A phenylalanine on a helix, with small alanines nearby and charged residues farther out, marks this site on the S1/P1 nuclease from unclassified Ignavibacteria.

Target sequence: MNKFFLSLLLLVLAIQNIYGWGENGHKMIVKHAMEILPAEMKDFRQLSDYLIAEASQPDRRKKYVADEFPKHFIDLDYFKEFNQARMIEERDSLSKIYGDSVVTTNGILPWILEETFQKLVLAMKSKQKEKVKELMRDLTHYFADAHQPMHTILNYNGQLSGQTDIHGRYESKMINDHLSELEKTFSKNVNISKIDNPRDEFFQIIYRANARSAILFFADLAAVSETSGKYDSLYYTILWFRTKYVTEEALQEAAEDIAAVFYTAWLEAGKPKYTTFK

Starting minibinder sequence: SRRREELEEIRRLLLEFINATLDFARGYYAERRESYRRVGRRRAWRRYTGVERGLVEAVNLVLAVLAWLRERAR

Computed backbone of the complex, before any changes:
Amino acid sequence: MNKFFLSLLLLVLAIQNIYGWGENGHKMIVKHAMEILPAEMKDFRQLSDYLIAEASQPDRRKKYVADEFPKHFIDLDYFKEFNQARMIEERDSLSKIYGDSVVTTNGILPWILEETFQKLVLAMKSKQKEKVKELMRDLTHYFADAHQPMHTILNYNGQLSGQTDIHGRYESKMINDHLSELEKTFSKNVNISKIDNPRDEFFQIIYRANARSAILFFADLAAVSETSGKYDSLYYTILWFRTKYVTEEALQEAAEDIAAVFYTAWLEAGKPKYTTFK
Amino acid sequence: SRRREELEEIRRLLLEFINATLDFARGYYAERRESYRRVGRRRAWRRYTGVERGLVEAVNLVLAVLAWLRERAR
Repeated sequence: MNKFFLSLLLLVLAIQNIYGWGENGHKMIVKHAMEILPAEMKDFRQLSDYLIAEASQPDRRKKYVADEFPKHFIDLDYFKEFNQARMIEERDSLSKIYGDSVVTTNGILPWILEETFQKLVLAMKSKQKEKVKELMRDLTHYFADAHQPMHTILNYNGQLSGQTDIHGRYESKMINDHLSELEKTFSKNVNISKIDNPRDEFFQIIYRANARSAILFFADLAAVSETSGKYDSLYYTILWFRTKYVTEEALQEAAEDIAAVFYTAWLEAGKPKYTTFK
Repeated sequence: SRRREELEEIRRLLLEFINATLDFARGYYAERRESYRRVGRRRAWRRYTGVERGLVEAVNLVLAVLAWLRERAR
């Protein structure tokens, strides 16, 4: 078998299980983001039902939009510069070192956040109703992905550490088992402020998510050590005990950052009233 | 055997390190969540520093030592 073809097949198989917080996690984040949107943007809250209903549309379109998949992640620690605490945040500069194909293959989430944000500003200025809805939908999803630790690291499913399927154990099983409890932990008493430097802030979000993956990997190791490698109820009890606080924080921050990026785009667009969009 | 006992002691110490790191991280992030509440989210975004880097490095070190132990347990 051709080594290039085998490598591509293995990458495709490994990537097919990468999705953010699951459908329920994305819906929960979007719901709370719209609830904390600044009062001056209250007319945009009429989009809540649409944004919640379509929260996972970007995941679904991976199947038929050729360039969609790499928009959902970034393997930060693939890059030598990140590992040396000097990450190159300019996409073109990074591509000059690694080549466009390598950069794309390792994900482009931080630049997609910026691109989608810029497009949202323009769509709001132009009062393009359908475009604004689609860009807000996509931003909610990409920001939620940016807060998910497994979307920011090369070892995204534990495949490099013998912790295979940690992504599904955390995101699908554990989160779904605790949805009702997680829903109750969101705070509405938050102060949403403008983002002054979007590129820098978007990378900081992703750097923090990457660091939080350490908690997930360690929690899995701690839980597995108590169960002799079984993923039973005791395993999930320990996993939850060890990851609950960081999960709550990540979900809250995702909702806050979505609200902040919407507020920032709205301010930059001149504070348009959604009811005037066409 | 003496070798087996040494490898088990190293594994036990690694597990103690894992649990201590998890306890530390919980305390650190509890402080930051409270800081978010008091001063807004922008300070949290600016706190990706040596602590976060150290957590990532701790995982990489532990994973490397565990791989080393698996080779020696053969």

Every structure and effect on binding here is a model's prediction, presumably a sensible estimate, and none has been measured.

The phenylalanine is the target's Phe218. The binder lays two helices against it, and the loop between them reaches toward the target's Arg208 and Glu256. Residues numbered up to 74 below are the binder's, and higher numbers are the target's. Each trial alters the reference, the best design so far.

## Trial 1: V59R

What does V59R do in helix 2? It is predicted to destabilize the complex severely. Val59 rests against the target's Ala214 and Phe218, whereas the arginine variant cannot be placed with confidence. A long, charged side chain probably suits this nonpolar surface poorly.

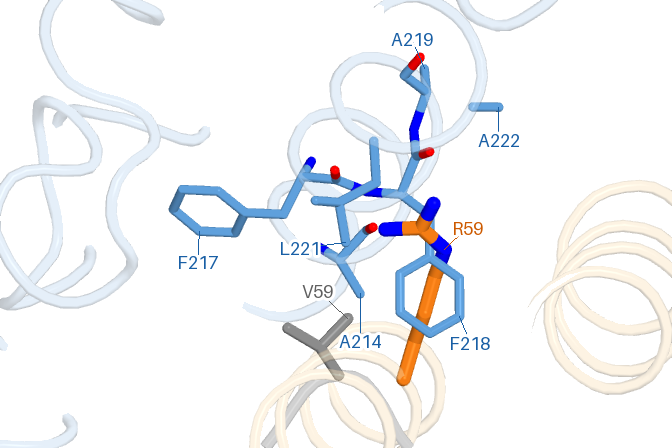
V59R laid onto the earlier pose, with the old side chain gray, the new one orange and target residues, including Ala214 and Phe218, blue. The close-ups each come from a single predicted structure, whose polar contacts are dashed; the text counts only contacts that most of the models share.

## Trial 2: R41L, R42E, R53G

How do R41L and R42E in the loop fare with R53G in helix 2? The set is predicted to be highly damaging. Of these arginines, only Arg41 has a steady target partner, Glu256, and the variant has no reliable pose. Losing positive charge near acidic target residues may matter, as may a helix-loosening glycine, but the effects cannot be separated.

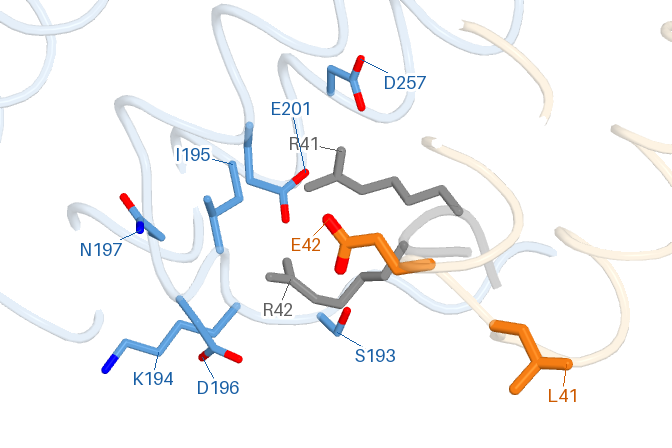
R41L and R42E laid onto the earlier pose, with target residues including Ile195, Glu201 and Asp257.

## Trial 3: L15I, Y29K, A58M

What follows from L15I and Y29K in helix 1, with A58M in helix 2? Together they are predicted to destabilize the complex. Ile15 still meets Ser225, but Lys29 keeps only Tyr245 of the tyrosine's partners, losing Ile215 and Glu249. Met58 merely grazes Phe218, where alanine sat snugly. The binder's Phe17 and Ala25 also lose contacts, so poorer central packing may outweigh a new salt bridge from Arg42 to Asp257.

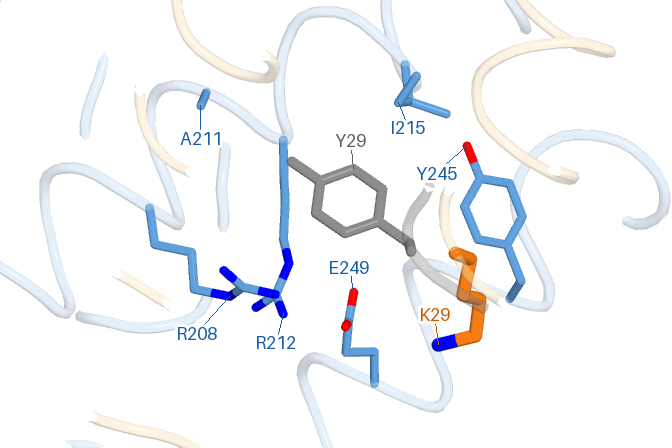
Y29K, with target residues including Ile215, Tyr245 and Glu249.

## Trial 4: I18F

What happens when I18F puts a ring in helix 1? The change is predicted to be very damaging. Ile18 fits against the target's Phe218 and Leu221, and with phenylalanine the binder's placement becomes uncertain. Both side chains are hydrophobic, so size or shape is the likely difficulty.

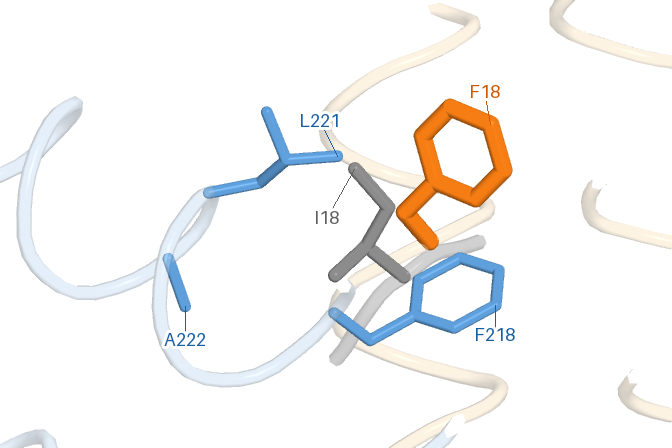
I18F, with target residues Phe218, Leu221 and Ala222.

## Trial 5: D23F, V56L, L63M

How does D23F in helix 1 combine with V56L and L63M in helix 2? The trio is predicted to destabilize the complex greatly. In the reference, Asp23 forms a salt bridge with Arg242, Val56 sits on Ala211 and Leu63 brushes Ser161. No dependable pose emerges for the variant. Removing the acid or crowding Ala211 could be responsible, though neither is tested alone.

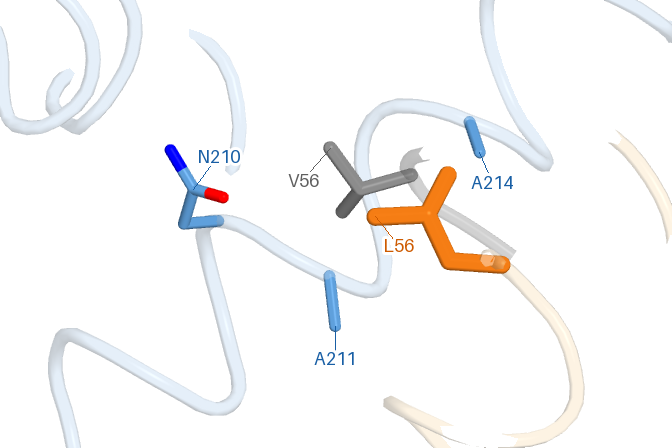
V56L, with target residues Asn210, Ala211 and Ala214.

## Trial 6: E52R

What does reversing a charge in helix 2 with E52R do? It is predicted to be severely damaging. Glu52 lies against Ala211, while the arginine variant finds no convincing position. The target's Arg208 is nearby and may repel another positive charge.

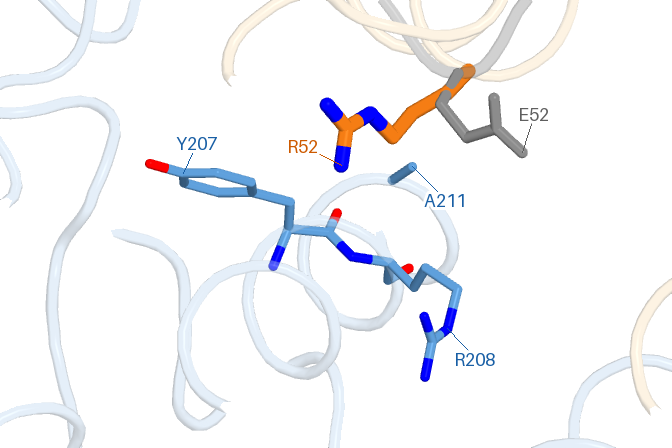
E52R, with target residues Tyr207, Arg208 and Ala211.

## Trial 7: L22F, R41L, A58I

What comes of L22F in helix 1, R41L in the loop and A58I in helix 2? They are predicted to destabilize the complex sharply. Leu22 nestles among Ile215, Phe218, Ala219 and Arg242, Ala58 meets Phe218, and Arg41 meets Glu256. The variant's contacts are too uncertain to read. Extra bulk around Phe218 is a plausible cause, but so is losing the loop arginine.

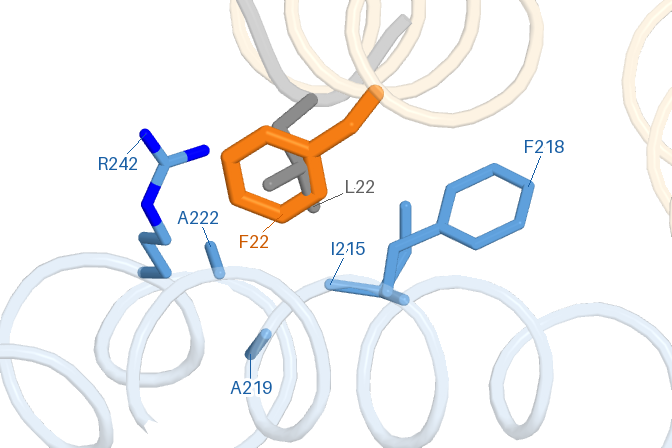
L22F, with target residues including Ile215, Phe218 and Arg242.

## Trial 8: W45Y

How does the loop respond to the aromatic swap W45Y? This change is predicted to be highly damaging. Trp45 only skims the target's Arg208, yet the tyrosine variant cannot be positioned reliably. That slight contact does not explain so large an effect.

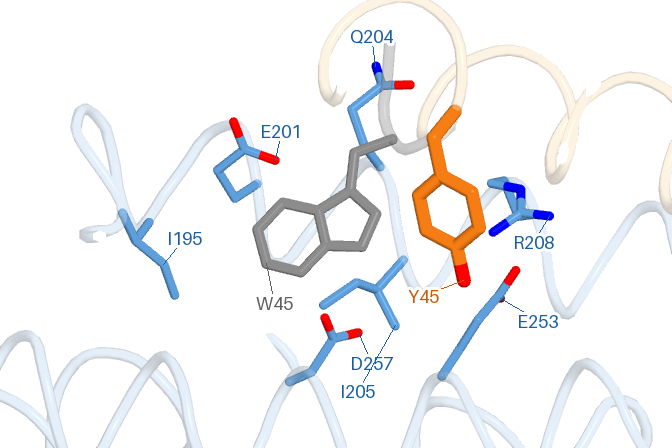
W45Y laid onto the earlier pose, with target residues including Gln204, Ile205 and Arg208.

## Trial 9: E52K

What about lysine in helix 2, through E52K? It is predicted to destabilize the complex strongly. Lys52 gives up the glutamate's contact with Ala211 without finding a steady partner, and Ala58 loses Phe218. With arginine and lysine faring alike, positive charge seems unwelcome here.

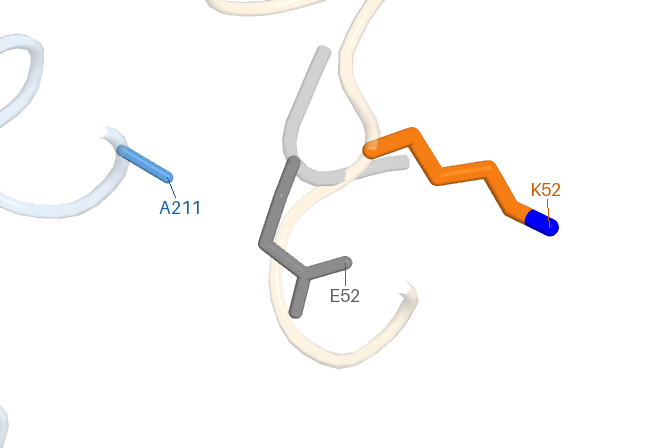
E52K, with target residue Ala211.

## Trial 10: L55V

What is the effect of shortening a helix 2 side chain with L55V? It is predicted to be damaging. Leu55 lightly touches Ala211 and Ala214, and Val55 makes similarly faint contact with Ala214 and Ile215. Elsewhere, Leu22 loses Ile215 and Ala58 loses Phe218, suggesting that the smaller, branched residue loosens the surrounding fit.

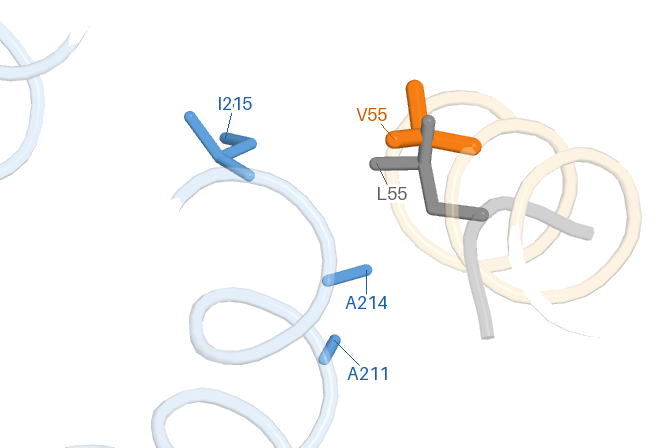
L55V, with target residues Ala211, Ala214 and Ile215.

## Trial 11: L55F

What is the effect of enlarging the same side chain with L55F? It is predicted to stabilize the complex greatly. Where leucine hardly reaches the target, Phe55 rests against Ile215, probably filling space that leucine and valine leave open. In the loop, Arg43 gains contact with Glu201, Arg47 meets Gln204 and Arg46 forms a salt bridge with Glu253, although Tyr29 in helix 1 loses Glu249. This variant becomes the reference.

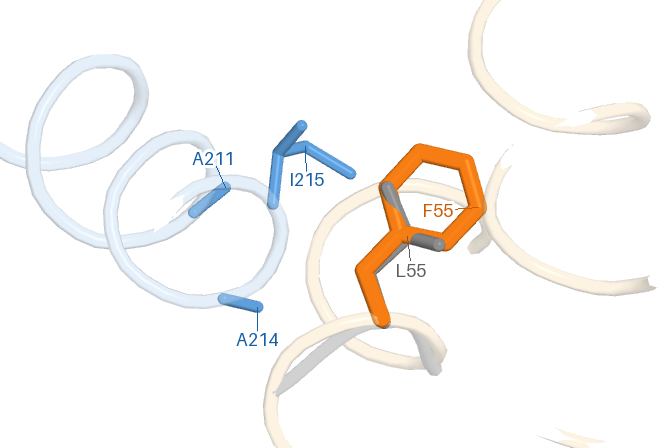
L55F, with target residues Ala211, Ala214 and Ile215.

## Trial 12: L15Y, Y29D, E52D

How do L15Y and Y29D in helix 1 fare alongside E52D in helix 2? The combination is predicted to be very damaging. Tyr15 keeps Ser225 and adds Leu221. Asp29 retains Tyr245 but loses Val246 and sits near the like-charged Glu249. Asp52 loses both the Ala211 contact and the Arg208 salt bridge that Glu52 makes in this reference, and Arg46 parts from Glu253. Repulsion and lost packing at position 29 are plausible causes, though not isolated.

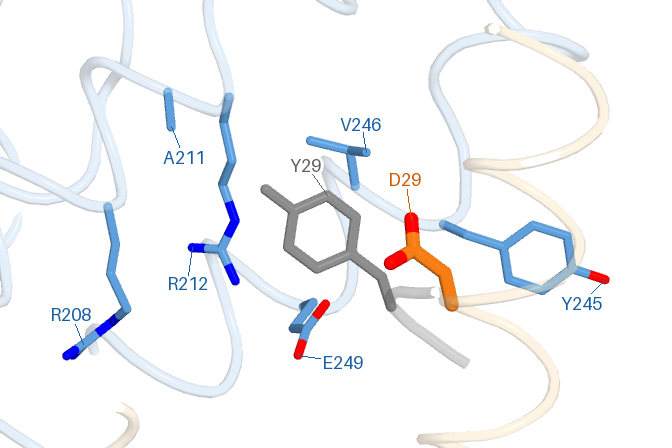
Y29D, with target residues including Tyr245, Val246 and Glu249.

## Trial 13: L63F

What does a ring farther along helix 2, L63F, bring? It is predicted to be tolerated, with no clear gain or loss. Phe63 keeps the leucine's contact with Ser161 and adds Phe217. Arg26 gains a hydrogen bond to the Phe241 backbone and Tyr29 one to Arg212, while Glu52 loses Ala211. Added contacts need not improve a design, and the reference stays unchanged.

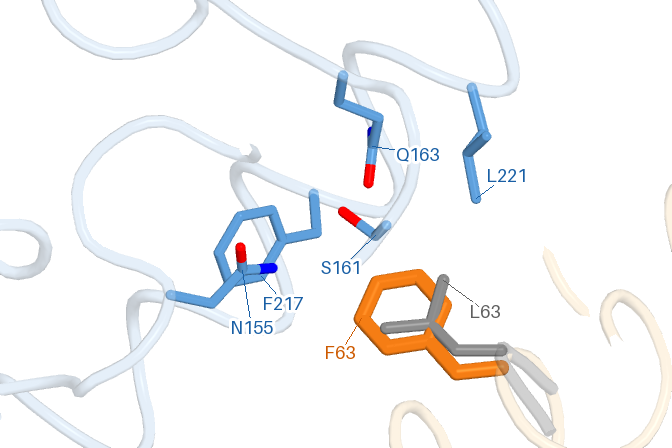
L63F, with target residues including Ser161 and Phe217.

## Trial 14: T21V, E52D, L63F

What if T21V in helix 1 joins E52D and L63F in helix 2? The set is predicted to be advantageous. Val21 lies on Phe218 as threonine does, with a methyl replacing the hydroxyl. Asp52 keeps Ala211 but lacks the Arg208 salt bridge, and Phe63 again spans Ser161 and Phe217. Helix 1 gains contacts with Phe241, Tyr245 and Glu249, while the loop gives up some with Glu201 and Glu253.

A fully nonpolar residue may suit Phe218 better, but valine cannot be credited separately. All three changes enter the reference.

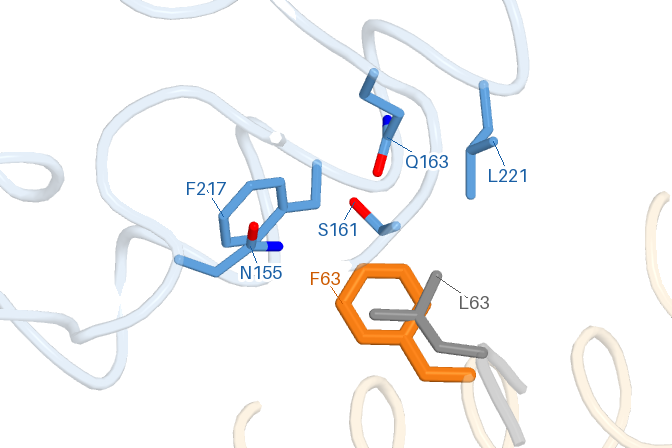
L63F, with target residues including Ser161, Phe217 and Leu221.

## Trial 15: I18Y, D52E, A58E

What results from I18Y in helix 1 with D52E and A58E in helix 2? They are predicted to destabilize the complex severely. Ile18 and Ala58 both contact Phe218 and Asp52 meets Ala211, but the variant has no trustworthy pose. Earlier references carry Glu52, so suspicion falls more on placing a bulky tyrosine and a charge beside Phe218.

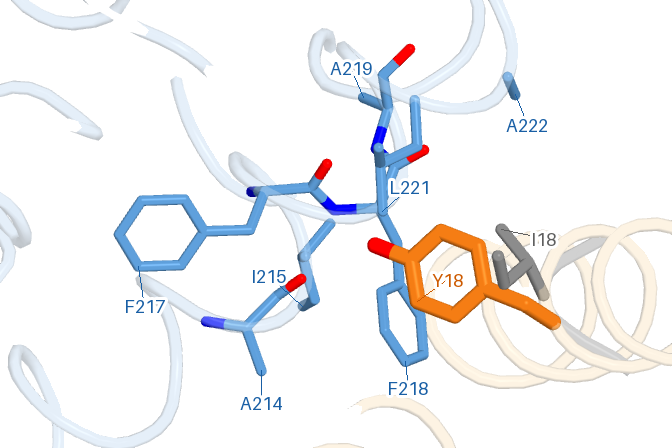
I18Y laid onto the earlier pose, with target residues including Phe218 and Leu221.

## Trial 16: I18T, R32L, Y36H

How does helix 1 respond to I18T, R32L and Y36H? They are predicted to be tolerated, leaving the complex about as stable. Thr18 keeps Phe218 but loses Leu221. Leu32 rests on Glu249 in place of the arginine's salt bridge, and His36, like the tyrosine, only grazes Glu249. Val59 also loses Phe217. Position 18 seems to accept a smaller residue more readily than a ring. These changes are not carried forward.

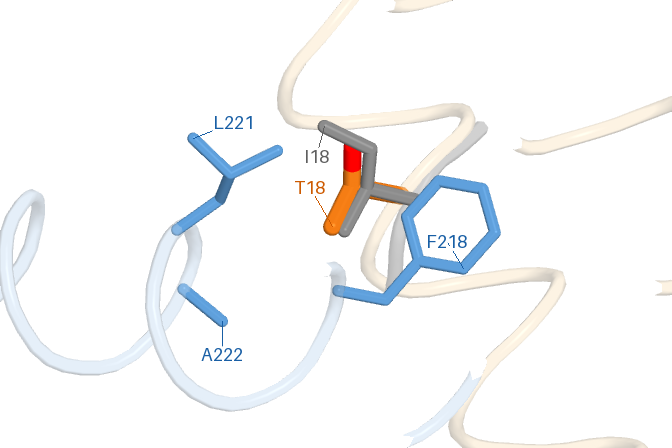
I18T, with target residues Phe218, Leu221 and Ala222.

## What this target wants

The best design overall comes from trial 14 and carries T21V, E52D, L55F and L63F. Together they are predicted to stabilize the complex greatly relative to the start.

Final sequence: SRRREELEEIRRLLLEFINAVLDFARGYYAERRESYRRVGRRRAWRRYTGVDRGFVEAVNLVFAVLAWLRERAR

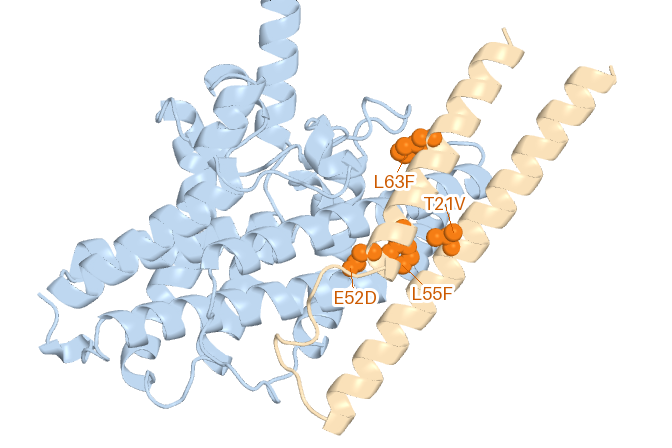
The final complex, with the target pale blue, the binder pale orange and side chains that differ from the start as orange spheres.

The predictions favor compact nonpolar side chains around the target's Phe218, supplied by the binder's Ile18, Val21, Leu22, Ala58, Val59 and Val62. A larger ring is favored at position 55, against Ile215, and gives the clearest gain from a single change. At position 63, phenylalanine alone is neutral.

Around this center, the favored design has Tyr29 spanning Ile215 and Tyr245, Asp23 paired with Arg242, and an acid at position 52. Its loop keeps Trp45, along with arginines that meet the target's Asp200, Glu201, Glu256 and Asp257.

The predictions disfavor a ring at position 18, positive charge at 52 or 59, valine at 55 and tyrosine at 45. Enlarging residue 22 or 58, or replacing Asp23, Tyr29 or Arg41, also looks unfavorable, though that evidence comes only from combined changes.